# A helical minibinder for a Paenibacillus helix-turn-helix protein

The surface covered by the binder was a largely helical patch of aromatic and aliphatic side chains, bordered by charged residues. It belonged to a helix-turn-helix conjugative transposon-like domain-containing protein from Paenibacillus.

Target sequence: METFITLVKEAKQNNRHAMQLIINRFKPKLDSSLTQTSSQEREDLKQEVSLRIIEAIYRYDLNSTPGFWEFYESVQSKVNKEK

Starting binder, 94 residues: PSSEEIVELVKLMSKYRKKKAKEAMKSEDEDDLIIVLLRYMENINILEILYEEAIEEDDKELEKFLKKEIKEAVKIMKEVLAVILKVLKKKRKN

The binder's second helix lay across target Phe4, Phe26 and Tyr60. Its first helix met target Phe68 and Phe71, and its third ran past target Lys29 toward Asp44. All structures and outcomes here were predicted by computation, and none was measured. Each mutant was built on the best design so far and compared with it, and every mutation was in the binder.

## The central helix and its neighbours

The mutation p.Leu38Trp gave a large predicted loss. Binder Leu38 had nestled among target Phe4, Phe26, Ala56, Ile57 and Tyr60, and with tryptophan there the binder could not be placed reliably. The indole was probably too bulky for this hydrophobic pocket, and leucine stayed.

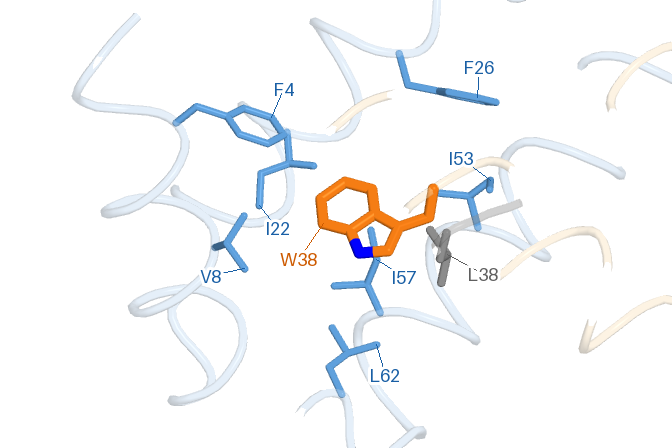
The p.Leu38Trp site, with the old side chain gray, the new one orange and target residues blue, including Phe4, Phe26 and Ile57. These views use one predicted model apiece and draw its polar contacts as dashes; the discussion ignores those that don't recur across predictions.

With p.Ile34Pro, the design ranked higher and became the best so far. Proline rested against target Arg52, as isoleucine had. Nearby, binder Ile35 gained contact with target Ala56 and Arg59, and the binder's Asp31 backbone hydrogen-bonded to that arginine, although binder Glu30 stopped packing against target Arg52. Proline often suits the first turn of a helix and may have settled this one.

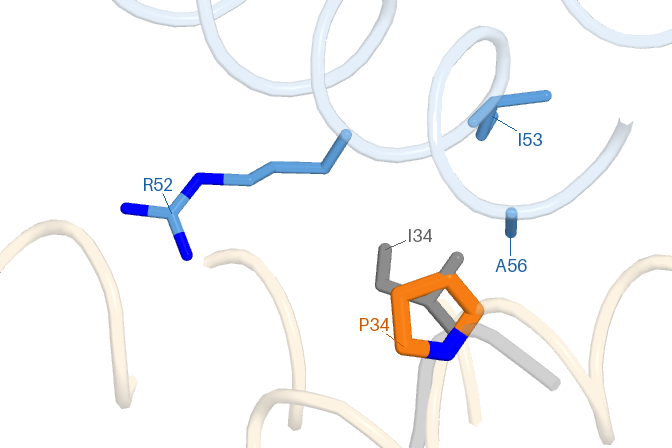
The p.Ile34Pro site beside target Arg52, Ile53 and Ala56.

The combination p.Ile35Ala/p.Glu42Thr/p.Ile49Phe/p.Leu88Thr ranked far lower and was dropped. It shortened binder Ile35 and Glu42, both touching target Tyr60, enlarged the peripheral Ile49, and put a polar group where binder Leu88 had met target Glu48 and Val49. No dependable complex emerged, so the damage could not be traced to one mutation.

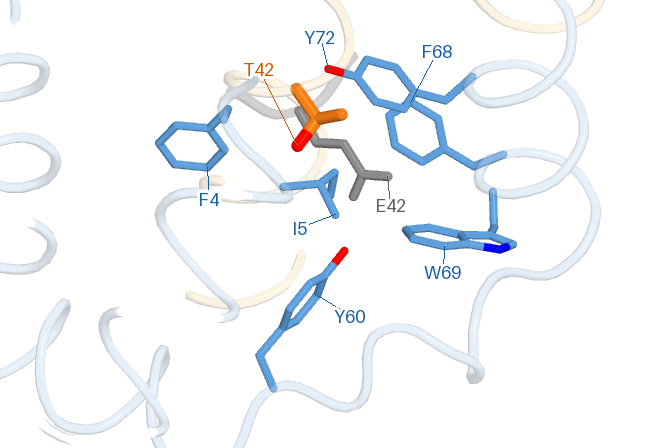
The p.Glu42Thr site with target Phe4, Ile5 and Tyr60.

A predicted loss followed p.Glu42Arg/p.Glu53Gly/p.Leu88Met/p.Arg92Met, which was discarded. Binder Arg42 still touched target Phe4 and Ile5 but lacked glutamate's hydrogen bond to Tyr60. Salt bridges from binder positions 53 and 92 to target Lys78 and Asp44 also vanished. These losses may have outweighed the new reach of binder Met88 to target Arg52.

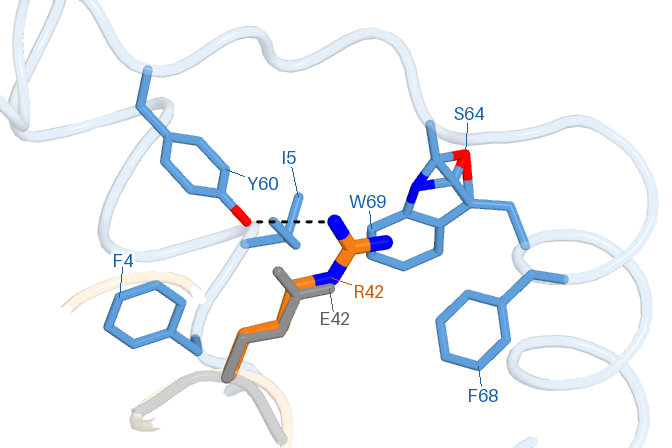
Target Phe4, Ile5 and Tyr60 around p.Glu42Arg.

## The aromatic surface and its basic borders

The ranking was essentially unchanged by p.Met13Leu, so methionine stayed. Either side chain lay against target Phe68, suggesting that both supplied adequate hydrophobic cover. A new contact between binder Ile46 and target Trp69 brought no evident benefit.

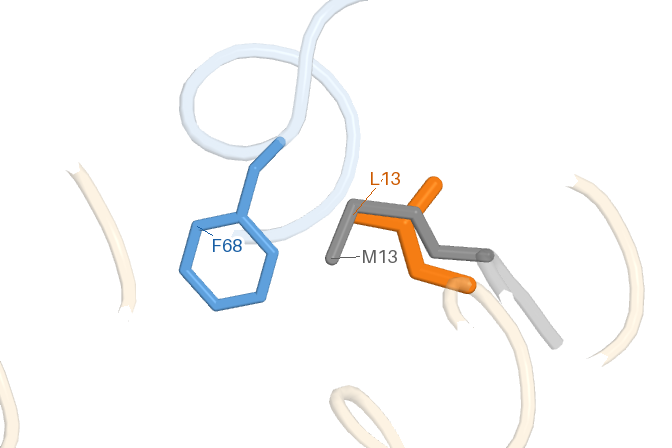
The p.Met13Leu site against target Phe68.

The mutant p.Ile35Gln/p.Glu42Asp/p.Val74Asn/p.Lys78Asn produced a predicted gain, and all four mutations were carried forward. Binder Gln35 traded some packing for a hydrogen bond to the backbone of target Ala56, while binder Asp42 preserved the bond to target Tyr60. Both new asparagines hydrogen-bonded to target Lys29, previously grazed by a valine and flanked by another lysine. Better polar pairing plausibly helped, though the individual contributions remained unresolved.

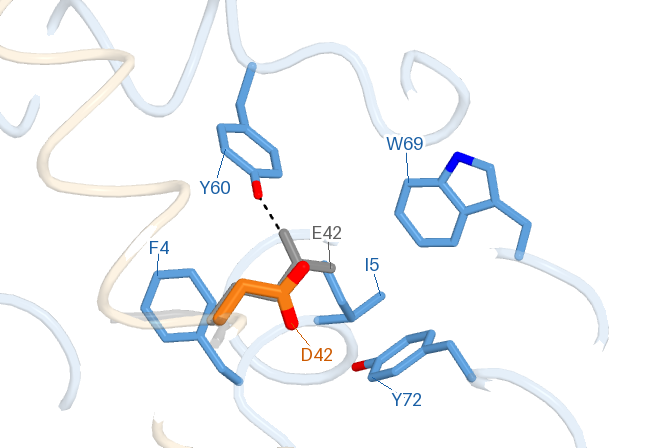
The p.Glu42Asp site among target Phe4, Ile5, Tyr60 and Tyr72.

Lengthening an acidic side chain with p.Asp31Glu made no appreciable difference, and aspartate was retained. Both formed a salt bridge with target Arg59, whose flexible side chain could presumably accommodate either length.

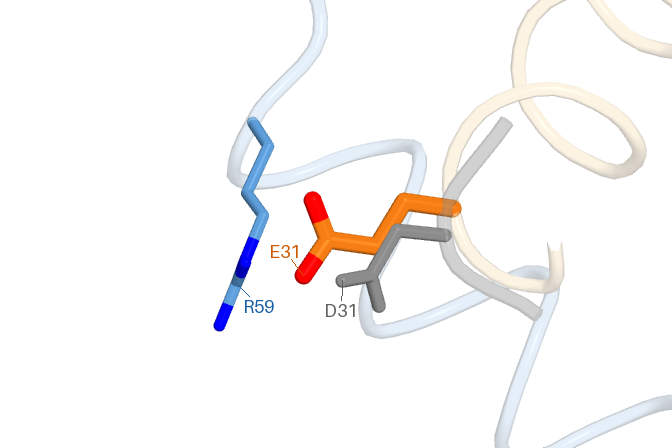
The p.Asp31Glu site opposite target Arg59.

For p.Leu9Tyr/p.Leu38Phe/p.Lys89Arg, the predicted loss was large, and none was kept. Binder Tyr9 still met target Phe71, and binder Arg89 added a hydrogen bond to target Thr37. In the pocket, however, binder Phe38 reached target Val8 while losing Phe26 and Ala56, and binder Asn45 exchanged its bond to the target's Phe4 backbone for others. The larger ring may have displaced the central helix.

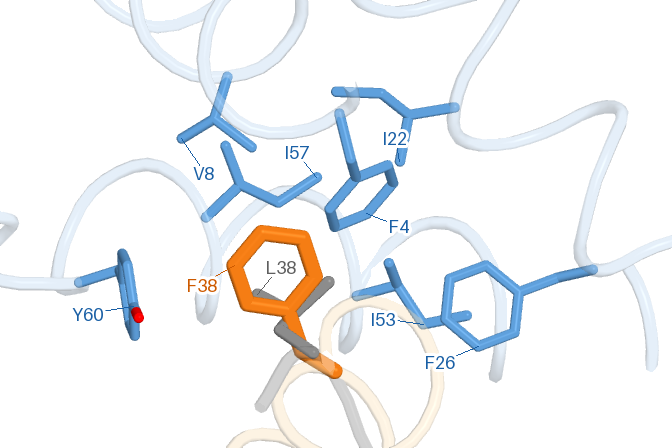
Target Phe4, Val8, Phe26 and Tyr60 around p.Leu38Phe.

The reversal p.Asp42Glu ranked about level with the best design so far and was not adopted. Either acid touched target Phe4 and Ile5 and hydrogen-bonded to Tyr60. The earlier predicted gain therefore probably owed little to shortening this side chain.

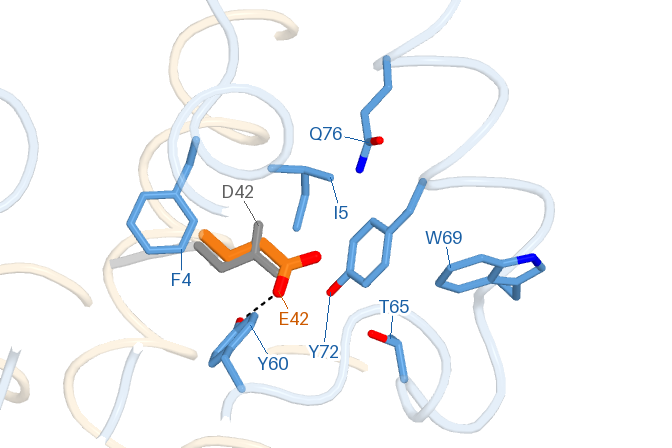
The p.Asp42Glu site near target Phe4, Ile5 and Tyr60.

Switching a loop charge with p.Glu30Arg left the ranking much the same, and glutamate stayed. The salt bridge to target Arg52 gave way to a close approach of like charges, but the new arginine paired with target Glu55, perhaps in compensation.

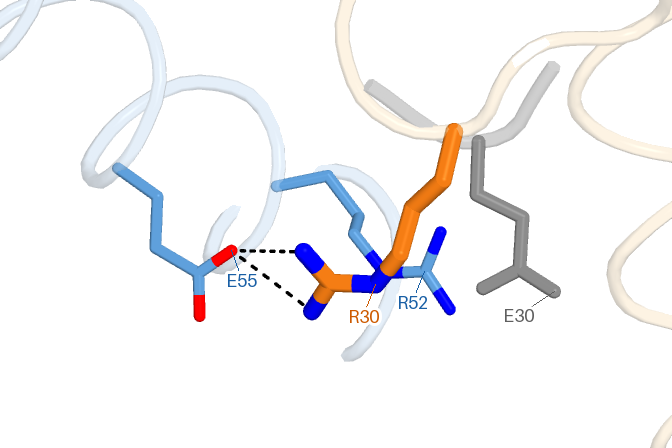
The p.Glu30Arg site with target Arg52 and Glu55.

## Around the target's Phe4 and Phe26

The mutant p.Leu38Met ranked lower and was set aside. Methionine retained leucine's contacts with target Phe4, Phe26, Ile57 and Tyr60 but missed Ala56. Hydrophobicity alone seemed insufficient here: the pocket apparently preferred leucine's compact, branched shape to a flexible chain or a ring.

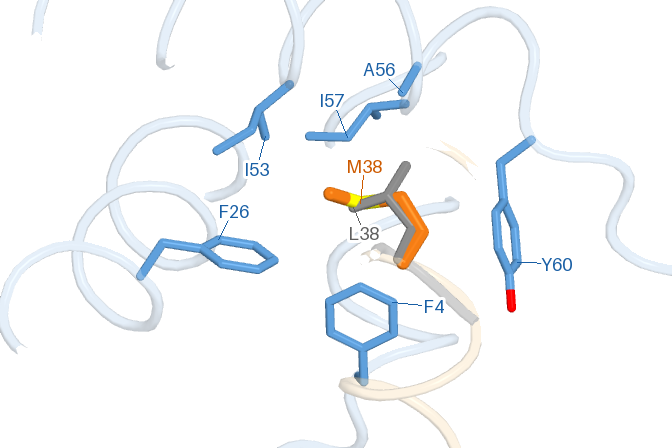
The p.Leu38Met site among target Phe4, Phe26, Ala56 and Tyr60.

Neither a predicted gain nor a loss came of p.Met41Glu, which was not retained. Glutamate lay against target Phe4, Arg25 and Phe26, as methionine had, and added a salt bridge to that arginine. The cost of partly burying a charge, or the lost bond between binder Asn78 and target Lys29, may have offset it.

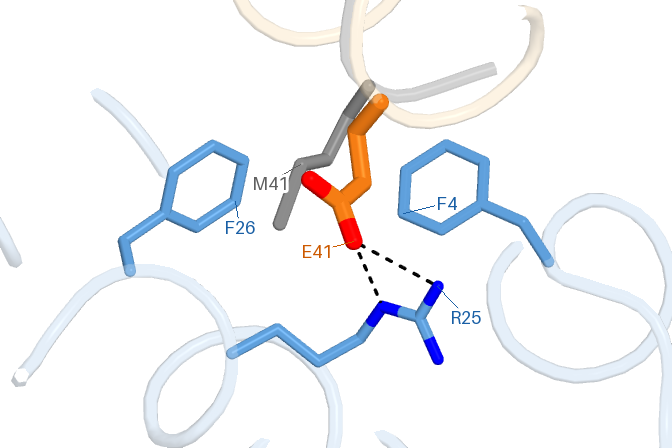
Target Phe4, Arg25 and Phe26 beside p.Met41Glu.

Together, p.Leu9Val/p.Gln35Asn/p.Ile49Leu gave a predicted loss and went no further. Binder Val9 touched target Phe68, Tyr72 and Val75 in addition to Phe71. But the shorter binder Asn35 lost the bond to the target's Ala56 backbone, and binder Leu49 lost target Val75 and Val79. Either could have outweighed the broader contact on the first helix.

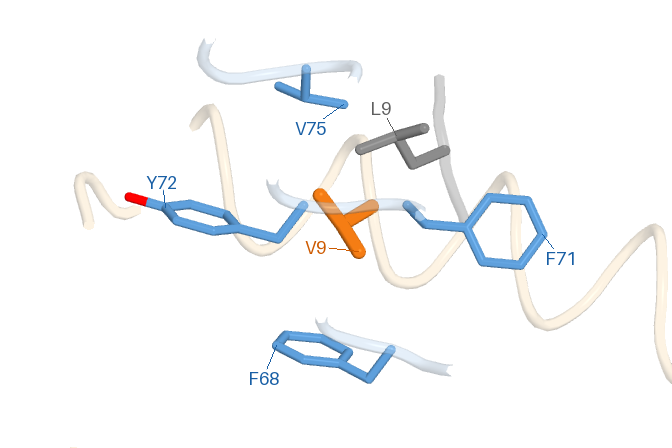
The p.Leu9Val site with target Phe68, Phe71, Tyr72 and Val75.

Removing a charge through p.Asp42Asn scarcely altered the ranking, and aspartate remained. Asparagine stayed against target Phe4 and Ile5 without the hydrogen bond to Tyr60, suggesting that neither that bond nor the negative charge was essential.

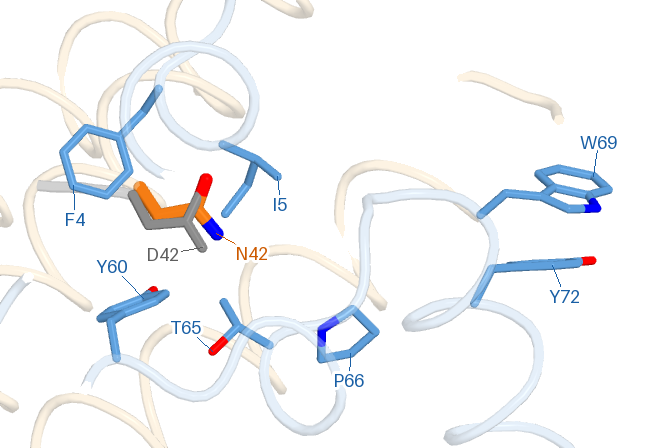
The p.Asp42Asn site beside target Phe4, Ile5 and Tyr60.

At the same position, p.Asp42Val ranked lower and was rejected. Valine kept target Phe4 and Ile5 and added Phe68, but made no bond to Tyr60. Since asparagine had managed without that bond, likelier causes were the loss of polarity or valine's beta branching, which suits helices poorly.

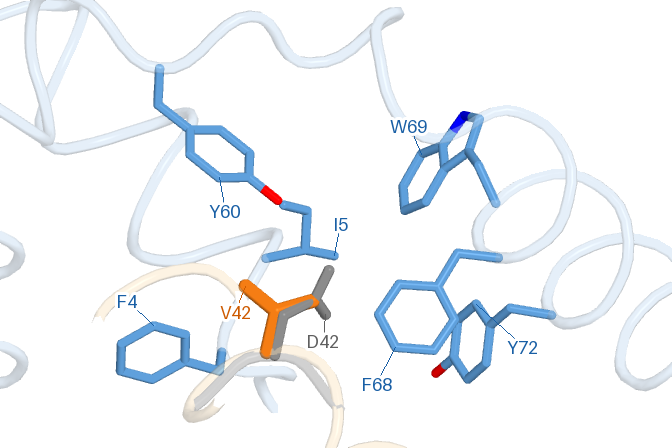
Target Phe4, Ile5, Tyr60 and Phe68 around p.Asp42Val.

## The third helix and the adjoining central helix

The mutant p.Arg39Lys/p.Asn78Asp/p.Arg92Lys held roughly level and was not carried forward. Binder Lys39 lost arginine's hydrogen bonds to target Tyr60, Ser64 and the Asp61 backbone, and binder Lys92 lost salt bridges to target Glu41 and Asp44. Binder Asp78 turned a hydrogen bond with target Lys29 into a salt bridge. Either this compensated, or the lost interactions mattered little.

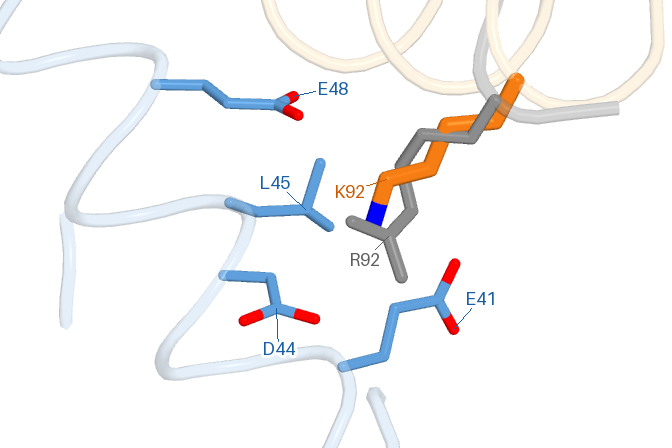
The p.Arg92Lys site near target Glu41, Asp44, Leu45 and Glu48.

A large predicted loss came with p.Glu30Asp/p.Met41Trp/p.Leu81His/p.Lys91Arg, and the set was dropped. Binder positions 30 and 91 kept their relationships with target Arg52. Binder Trp41, however, lost target Phe4 and Arg25, and binder His81 met target Ser33 instead of Lys29 and Leu30. Binder Asn45 also lost its bond to the target's Phe4 backbone, suggesting that the new rings had disturbed how the helices sat.

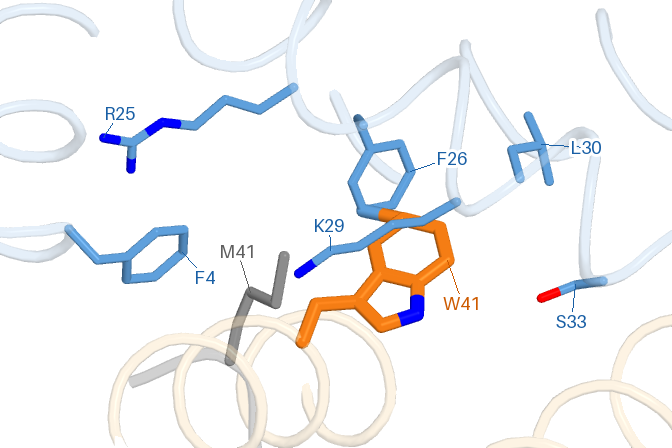
The p.Met41Trp site with target Phe4, Arg25, Phe26 and Lys29.

The combination p.Met41Ala/p.Asn43Leu/p.Leu88Ile ranked higher and became the best design so far. Binder Ala41 gave up target Arg25 but still touched Phe4 and Phe26, while binder Ile88 added target Arg52 to Glu48 and Val49. Binder position 43 had no persistent target contact before or after. Alanine and leucine both favor helices and may have steadied this one, but no mutation was tested alone.

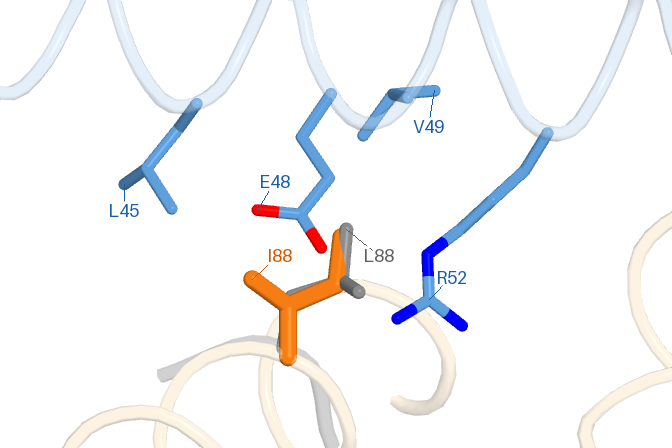
Target Leu45, Glu48, Val49 and Arg52 around p.Leu88Ile.

With p.Asn45Leu/p.Leu81Tyr/p.Arg92Val, the design ranked far lower, and none was kept. Binder Leu45 remained against target Thr3 and Phe4, but its side chain could not make asparagine's hydrogen bond to the backbone. Binder Val92 lost target Leu45 and the salt bridge to Glu48. Binder Tyr81 gained target Ser33, Val49 and a bond to the Leu30 backbone, but these added contacts did not rescue the combination.

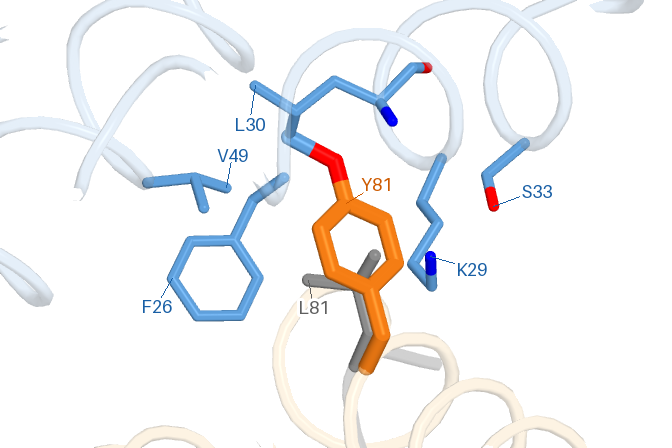
The p.Leu81Tyr site among target Lys29, Leu30, Ser33 and Val49.

## The whole interface

The best design overall carried p.Ile34Pro/p.Ile35Gln/p.Met41Ala/p.Glu42Asp/p.Asn43Leu/p.Val74Asn/p.Lys78Asn/p.Leu88Ile. It ranked far higher than the start, and its interface was predicted with confidence.

Final binder: PSSEEIVELVKLMSKYRKKKAKEAMKSEDEDDLPQVLLRYADLINILEILYEEAIEEDDKELEKFLKKEIKEANKIMNEVLAVILKVIKKKRKN

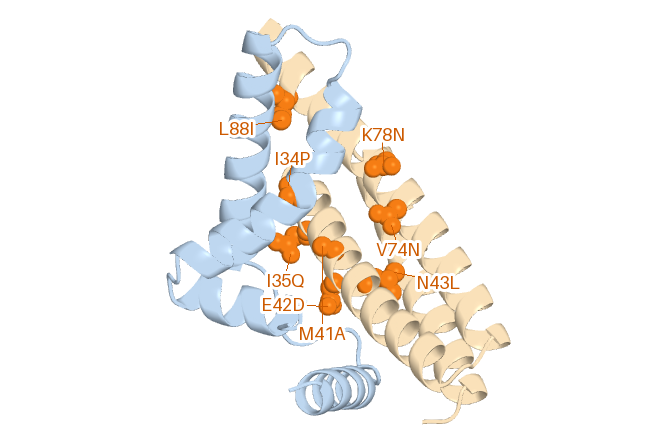
The final complex, with the target pale blue, the binder pale orange and side chains that differ from the start as orange spheres.

The predictions favored a central helix anchored by binder Leu38 in the pocket formed by target Phe4, Phe26, Ala56, Ile57 and Tyr60. Along that helix, they favored proline at 34 and accepted aspartate, glutamate or asparagine at 42. Binder Asn45 looked worth preserving, since its bond to the target's Phe4 backbone disappeared in several large predicted losses, although each involved multiple mutations.

Other preferences came only from combinations: binder Gln35 to reach the target backbone, a small Ala41, Asn74 and Asn78 facing target Lys29, and Ile88 beside target Val49. The best design also kept aliphatic side chains at binder positions 81 and 85, and hydrophobic ones at 9, 13 and 46 over target Phe68, Phe71 and Tyr72.

The predictions disfavored tryptophan or methionine at binder position 38 and valine at 42. Less directly, they argued against phenylalanine at 38 and rings at 41 or 81. Rearranging salt bridges at the rim offered little, and extra contacts did not reliably improve predicted binding unless the central helix kept its fit.